# Fitting a nanobody to a DUF3010 protein

This site asks a binder to handle grease and charge together: a short strand, loops and a piece of helix place hydrophobic side chains among acidic ones and an arginine. The target is a DUF3010 domain-containing protein from Gammaproteobacteria, and the binder is a 114-residue nanobody. All structures and binding effects here are computed, not measured.

Target sequence: MKICAVELRSNEAVICLLSKSNGLFDIPECRAQKFIMQDSLNNEEMKKFQQTFQKLLNDYNVDRVVIRTRETRGKFAGSAVGFKLEAALQLIDGVEVDFMTNQEIKERLKRNPLGIEFRATGLRQFQEAAFMTGYAYLSK

Starting binder: QVQLVESGGGLVQAGGSLRLSCAASGSISSFNSMGWYRQAPGKQRELVAAIYRDGTIKYADSVKGRFTLSRDNAKNTVYLQMNSLKPEDTAVYYCNVVNRFLYWGQGTQVTVSS

Structure prediction before any mutation:
Amino acid sequence: MKICAVELRSNEAVICLLSKSNGLFDIPECRAQKFIMQDSLNNEEMKKFQQTFQKLLNDYNVDRVVIRTRETRGKFAGSAVGFKLEAALQLIDGVEVDFMTNQEIKERLKRNPLGIEFRATGLRQFQEAAFMTGYAYLSK
Amino acid sequence: QVQLVESGGGLVQAGGSLRLSCAASGSISSFNSMGWYRQAPGKQRELVAAIYRDGTIKYADSVKGRFTLSRDNAKNTVYLQMNSLKPEDTAVYYCNVVNRFLYWGQGTQVTVSS
């Protein structure tokens, strides 16, 4: 199963492709590492974000999108732009979107530590949260 | 698929030396990292030494100046020269290679007697 793990932060969707087969983790090369929303009040920008993301999922044969959840209220609530991007991803036809809470990620990583330093993955530093979300999702 | 074969472990007295080898069955010219991790009884696996794609080498603080990581590209092999060994270095040493896939060796036992 190949997934696209997503961390939504500020006006960005940070991504990482991962798969697991017979216990072996694979980090496929991907042409994009994040998507930036400049103006979420612009309808054409929102449509382009969704269309561009859908094309990436199709081109890489991604089975599922996995999104790290964020609080909707309170001091640590996620950005409004981030929730608009989340909704756009949920509405993509032909792809299932799953969610991982911080609690679920922590519990799975405790049972299944990565075992290597993140730098060893060759991913960009800003992708770490997205990667660990996807790694936790595929671990159980 | 790449298979990793570790060798060079064993029993040695404190102050002695060992050289670990990890041979890859396929080409590893395109890699993100190669190196060694170790796990002592009752402890978590920890980095010992790794070389990254850009050529930089990182050592754990506990082994700096005593251990040297090197590689032989022609043989698809990475080496760990371990000098001035201490009882605290006793562990199972695992070779790790990340090229896209996360590969682990089966481990080789290093035992340092006082």

Numbering is sequential along each chain and follows no antibody scheme. Each mutant is made from, and compared with, the best design so far, called the parent sequence.

## Mutant 1

Is predicted binding stronger or weaker with Asp54 to Arg and Arg100 to Val?

Much weaker. In the parent sequence, binder Asp54 forms a salt bridge with target Arg119, and binder Arg100 with target Asp26. The mutant can make neither and has no reliable pose. Repulsion at position 54 is plausible, but the two effects cannot be separated.

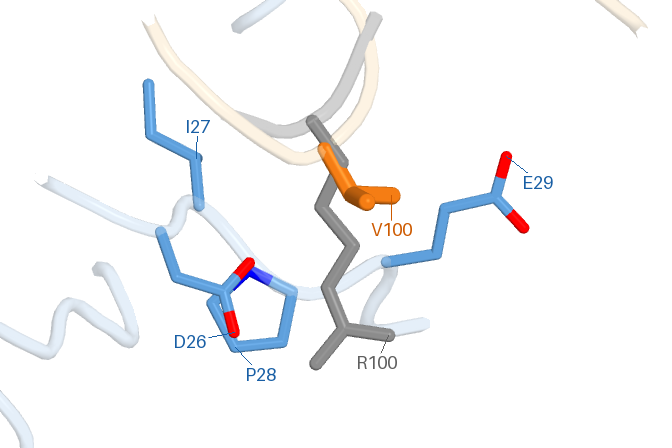
Arg100 to Val near target Asp26 and Pro28, with the old side chain gray, the new one orange and target residues blue. The close-ups each come from a single predicted structure, whose polar contacts are dashed; only those that persist from model to model count as bonds in the text.

## Mutant 2

Following Asn32 to Arg, how does the binder compare with the parent sequence?

It is predicted to bind better. In CDR1, asparagine hydrogen-bonds to the backbone of target Thr121. Arginine keeps that bond, adds another to the backbone of target Ile27 and forms a salt bridge with target Glu29, although binder Val98 loosens from target Ala120. Its length and charge seem to link two stretches of the target. Arg32 is carried forward.

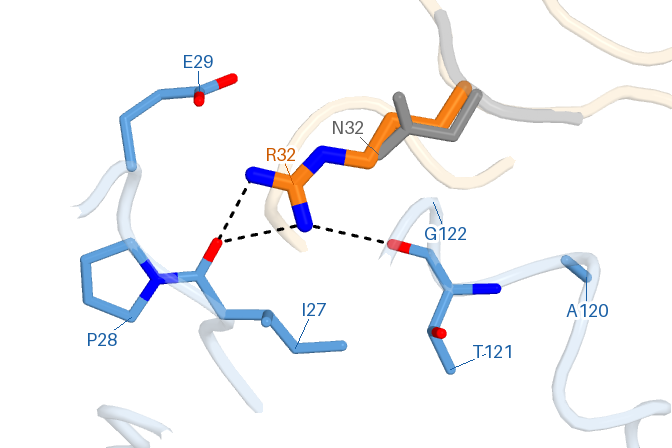
Asn32 to Arg among target Ile27, Glu29 and Thr121.

## Mutant 3

After Arg32 to Phe and Tyr103 to Trp, how well is the nanobody expected to bind?

Far less well than before. Phenylalanine rests against target Thr121 and Gly122 but loses arginine's hydrogen bonds and salt bridge. In CDR3, tryptophan touches target Leu24 as tyrosine does, so position 32 is the likelier cause.

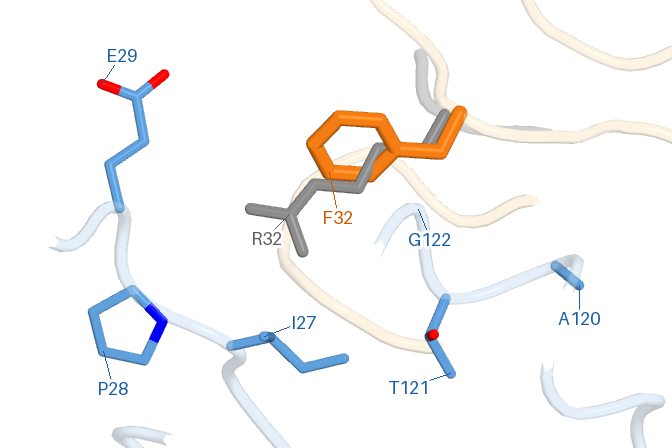
Arg32 to Phe beside target Glu29, Thr121 and Gly122.

## Mutant 4

Are Arg32 to Gly and Phe101 to Tyr a help or a hindrance?

A large hindrance to predicted binding. Glycine has no side chain and keeps none of arginine's contacts. Binder Tyr101 lies against target Leu24 and Asp26, as phenylalanine does, which again points toward position 32 without isolating it.

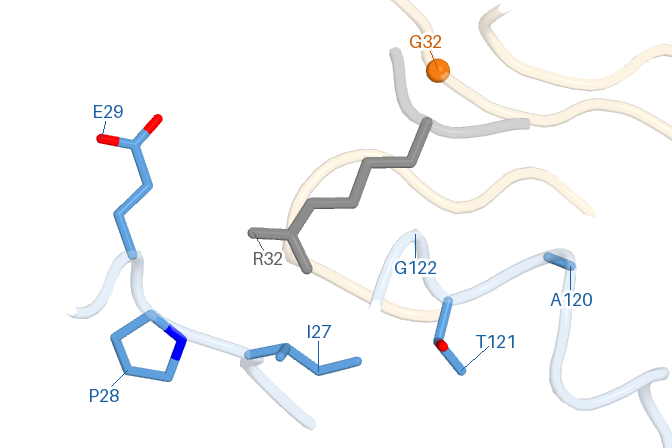
Arg32 to Gly near target Ile27, Glu29 and Thr121.

## Mutant 5

Where do Val98 to Met and Arg100 to Asp leave the binder relative to the parent sequence?

Far behind in modelled binding. In CDR3, Met98 reaches target Ile27, but Asp100 gives up the salt bridge to target Asp26 and only grazes that region. Binder Arg32, Leu102 and Tyr103 also lose some packing. Facing negative charges may push the loop away.

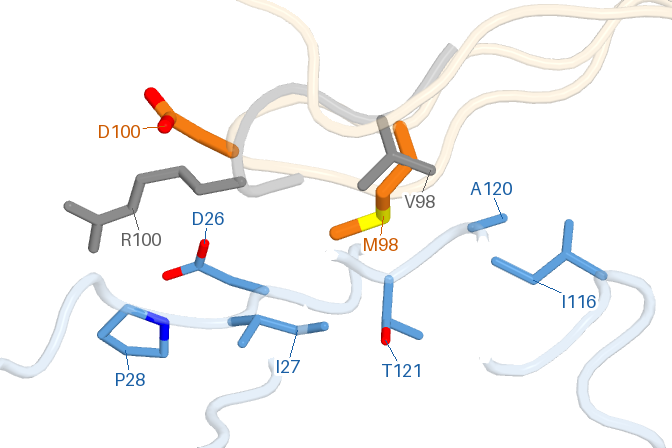
Val98 to Met and Arg100 to Asp near target Asp26 and Ile27.

## Mutant 6

Does Arg32 to Trp make computed binding stronger or weaker?

Much weaker. Tryptophan still covers target Thr121 and Gly122, but the backbone hydrogen bonds and the salt bridge to target Glu29 disappear. This single mutation suggests that bulk cannot replace arginine's polar contacts.

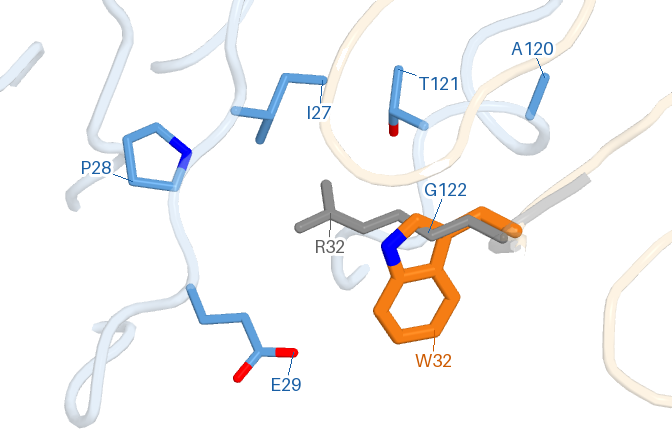
Arg32 to Trp beside target Glu29, Thr121 and Gly122.

## Mutant 7

With Arg100 to Gly and Tyr103 to Ile, how does the mutant compare with the parent sequence?

Its predicted binding is better. Gly100 gives up the salt bridge to target Asp26 yet keeps the backbone hydrogen bond with target Ile27, while Ile103 loses tyrosine's contact with target Leu24. Meanwhile, the backbone of binder Phe101 gains a hydrogen bond to target Asp26. Flexible glycine may let CDR3 settle more closely, though neither mutation can be credited alone. Both are carried forward.

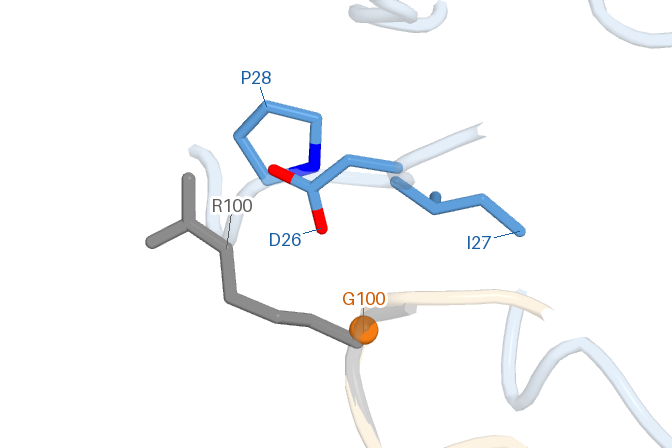
Arg100 to Gly beside target Asp26, Ile27 and Pro28.

## Mutant 8

How well should the nanobody bind after Val98 to Phe and Gly100 to Arg?

Far less well, by prediction. Phe98 trades target Ala120 for Ile27, Ile116 and Thr121. Arg100 regains the salt bridge to target Asp26 but lacks the backbone bond with Ile27, and binder Tyr37 and Leu47 lose contacts with target Glu117. The large ring may wedge the surfaces apart.

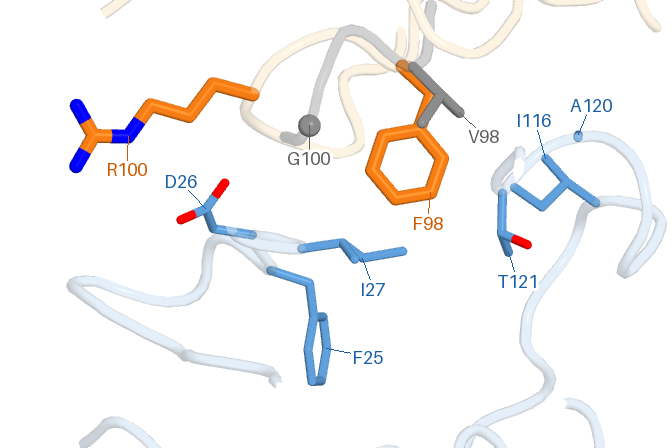
Val98 to Phe and Gly100 to Arg near target Asp26, Ile27 and Ile116.

## Mutant 9

What is the verdict on Asp54 to Trp: help, hindrance or neither?

A major predicted hindrance. This CDR2 aspartate pairs with target Arg119, whereas tryptophan finds no lasting contact. The lost charge pair probably explains the drop.

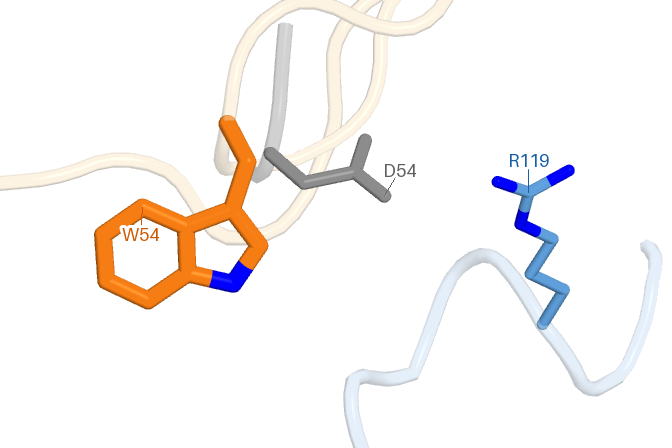
Asp54 to Trp near target Arg119.

## Mutant 10

Where does the mutant with Gly100 to Ala and Leu102 to Phe stand?

Far behind the parent sequence in computed binding. Both positions keep their backbone hydrogen bonds, and Phe102 even reaches target Phe131. However, binder Phe101 loses its bond to target Asp26, and binder Arg32 and Leu47 lose some packing. The added bulk may shift a closely fitted loop.

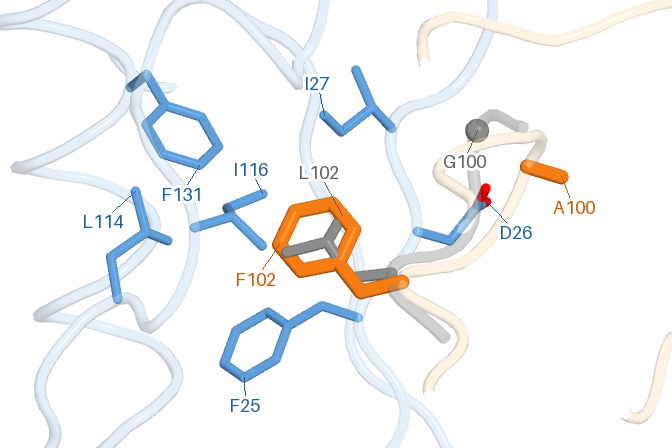
Gly100 to Ala and Leu102 to Phe near target Phe25, Ile27 and Phe131.

## Mutant 11

Which word suits predicted binding after Arg32 to Asn: stronger or weaker?

Weaker. Asparagine keeps the backbone bond to target Thr121 but no longer reaches target Ile27 or Glu29. That surviving bond may explain why the penalty is milder than with tryptophan.

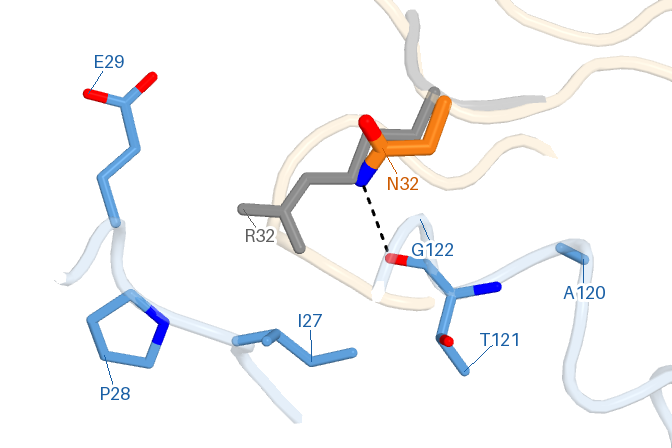
Arg32 to Asn among target Ile27, Glu29 and Thr121.

## Mutant 12

Following Arg32 to Val and Ser33 to Tyr, how does binding compare?

It is predicted to be far worse, with no trustworthy pose. Valine lacks arginine's reach and charge. Tyrosine may also crowd the spot where the small serine hydrogen-bonds to the backbone of target Ala120.

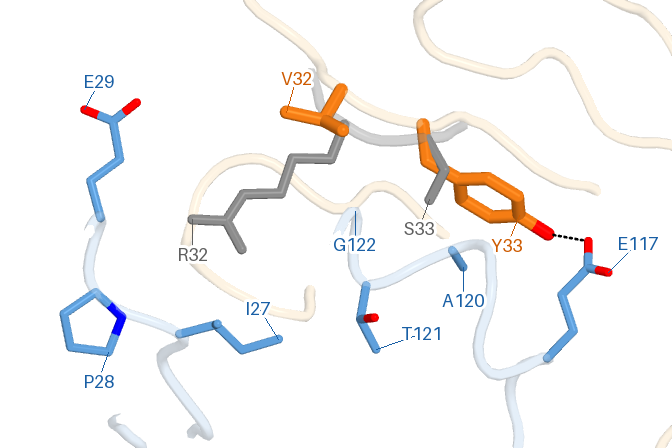
Arg32 to Val and Ser33 to Tyr near target Glu29, Ala120 and Thr121.

## Mutant 13

After Tyr52 to Gln and Gly100 to Asp, how well is the mutant expected to bind?

Far less well than before. Its placement is uncertain, so only the old contacts offer clues. Binder Tyr52 lies against target Arg119 and Ala120 and hydrogen-bonds to Glu117. Glutamine lacks that ring, and Asp100 could repel target Asp26.

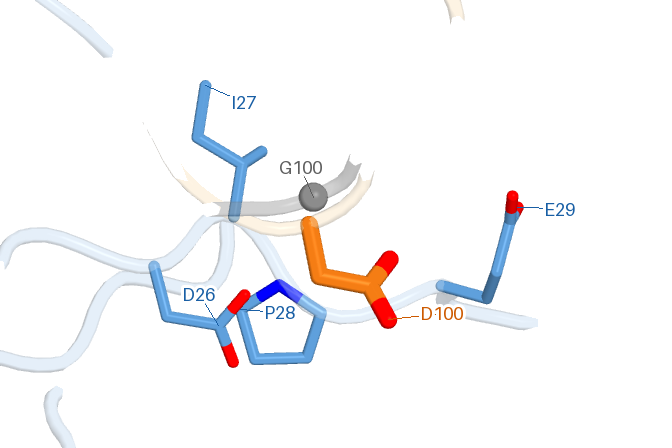
Gly100 to Asp, laid onto the parent sequence's pose, near target Asp26 and Glu29.

## Mutant 14

Do Tyr52 to Pro and Asn96 to Gln help or hinder?

They greatly hinder modelled binding, and no convincing pose emerges. Proline removes tyrosine's ring and hydroxyl and may distort CDR2. Binder Asn96 only brushes target Ile116, but its mutation could still contribute.

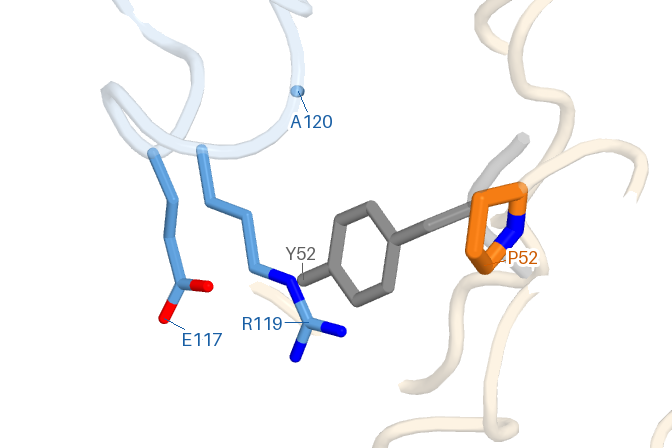
Tyr52 to Pro, laid onto the parent sequence's pose, near target Glu117, Arg119 and Ala120.

## Mutant 15

Where do Asn96 to Asp and Leu102 to Val place the binder?

Far behind the parent sequence in predicted binding, without a dependable pose. Leucine nestles against target Phe25, Ile27 and Ile116, and valine may be too short for that patch. Aspartate could also bring an unwelcome charge to its edge.

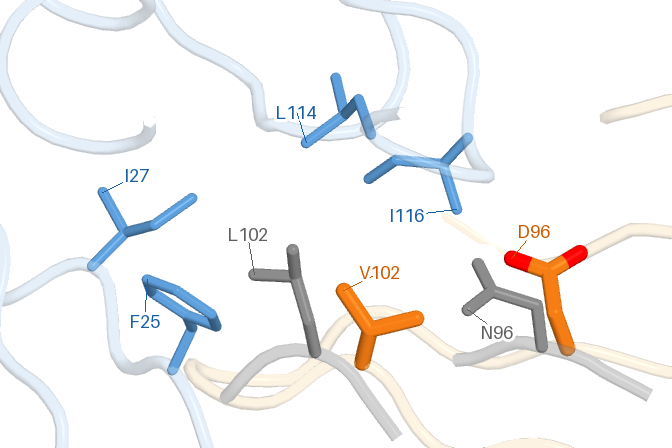
Asn96 to Asp and Leu102 to Val near target Phe25, Ile27 and Ile116.

## Mutant 16

Is modelled binding stronger or weaker with Leu102 to Pro?

Much weaker. The backbone hydrogen bond with target Phe25 vanishes, and of leucine's packing partners only target Ile116 remains. Proline has no amide hydrogen and restricts the backbone, so it probably disrupts pairing with the target strand.

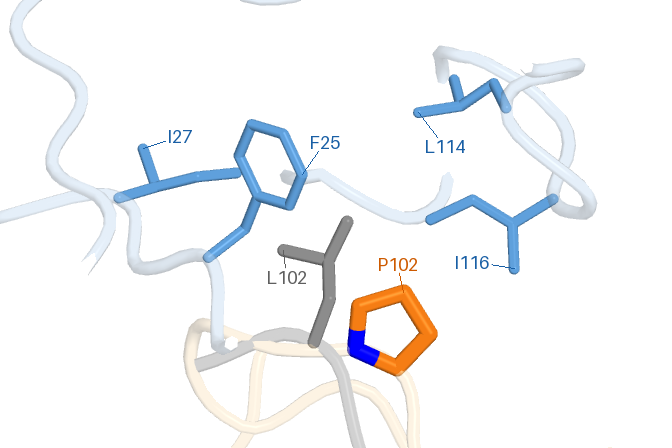
Leu102 to Pro near target Phe25, Ile27 and Ile116.

## Mutant 17

Following Arg53 to Asn, how does the binder compare with the parent sequence?

It is predicted to bind comparably. This CDR2 arginine forms a salt bridge with target Glu29, while asparagine makes no persistent contact. The bridge may be dispensable because binder Arg32 also pairs with that glutamate. The parent sequence stays unchanged.

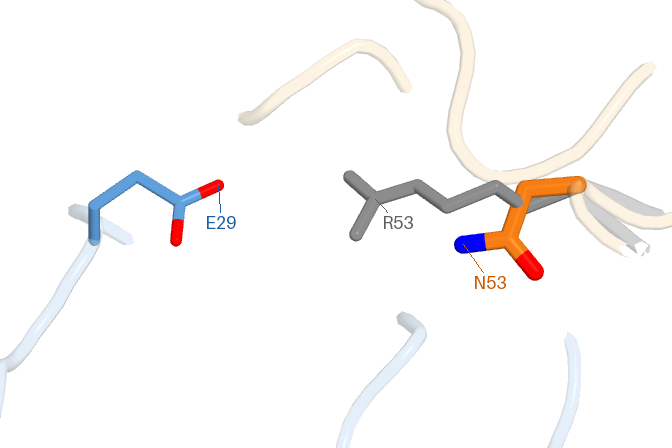
Arg53 to Asn near target Glu29.

## What does this target want from a binder?

The best design is mutant 7, which carries Asn32 to Arg, Arg100 to Gly and Tyr103 to Ile. It is predicted to bind far better than the starting nanobody.

Final binder: QVQLVESGGGLVQAGGSLRLSCAASGSISSFRSMGWYRQAPGKQRELVAAIYRDGTIKYADSVKGRFTLSRDNAKNTVYLQMNSLKPEDTAVYYCNVVNGFLIWGQGTQVTVSS

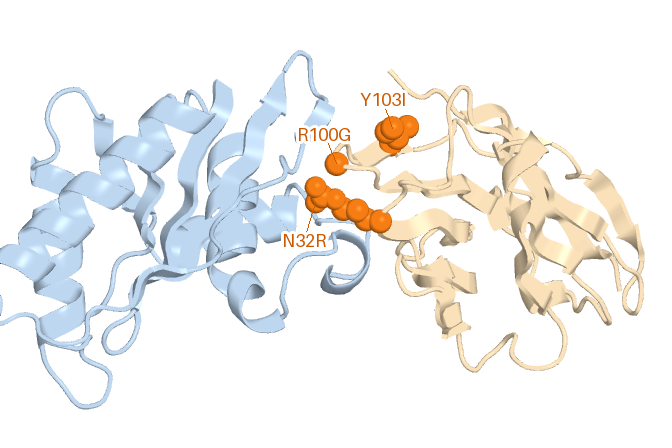
The final complex, with the target pale blue, the binder pale orange and the side chains that differ from the start as orange spheres.

The predictions favor arginine at binder position 32, long enough to link target Ile27, Glu29 and Thr121, and aspartate at 54, opposite target Arg119. In CDR3 they favor backbone hydrogen bonds along target Phe25 to Ile27, with binder Leu102 filling the hydrophobic patch. Less directly, paired mutations support glycine at binder position 100, compact residues at 33 and 98, and tyrosine at 52.

They disfavor replacing binder Arg32, putting proline at 102 and, on paired evidence, adding bulk at 98 or 102 or an acid at 100. Salt bridges appear unequal in value: the predictions tolerate losing the one from binder position 53, and the best design has none from position 100.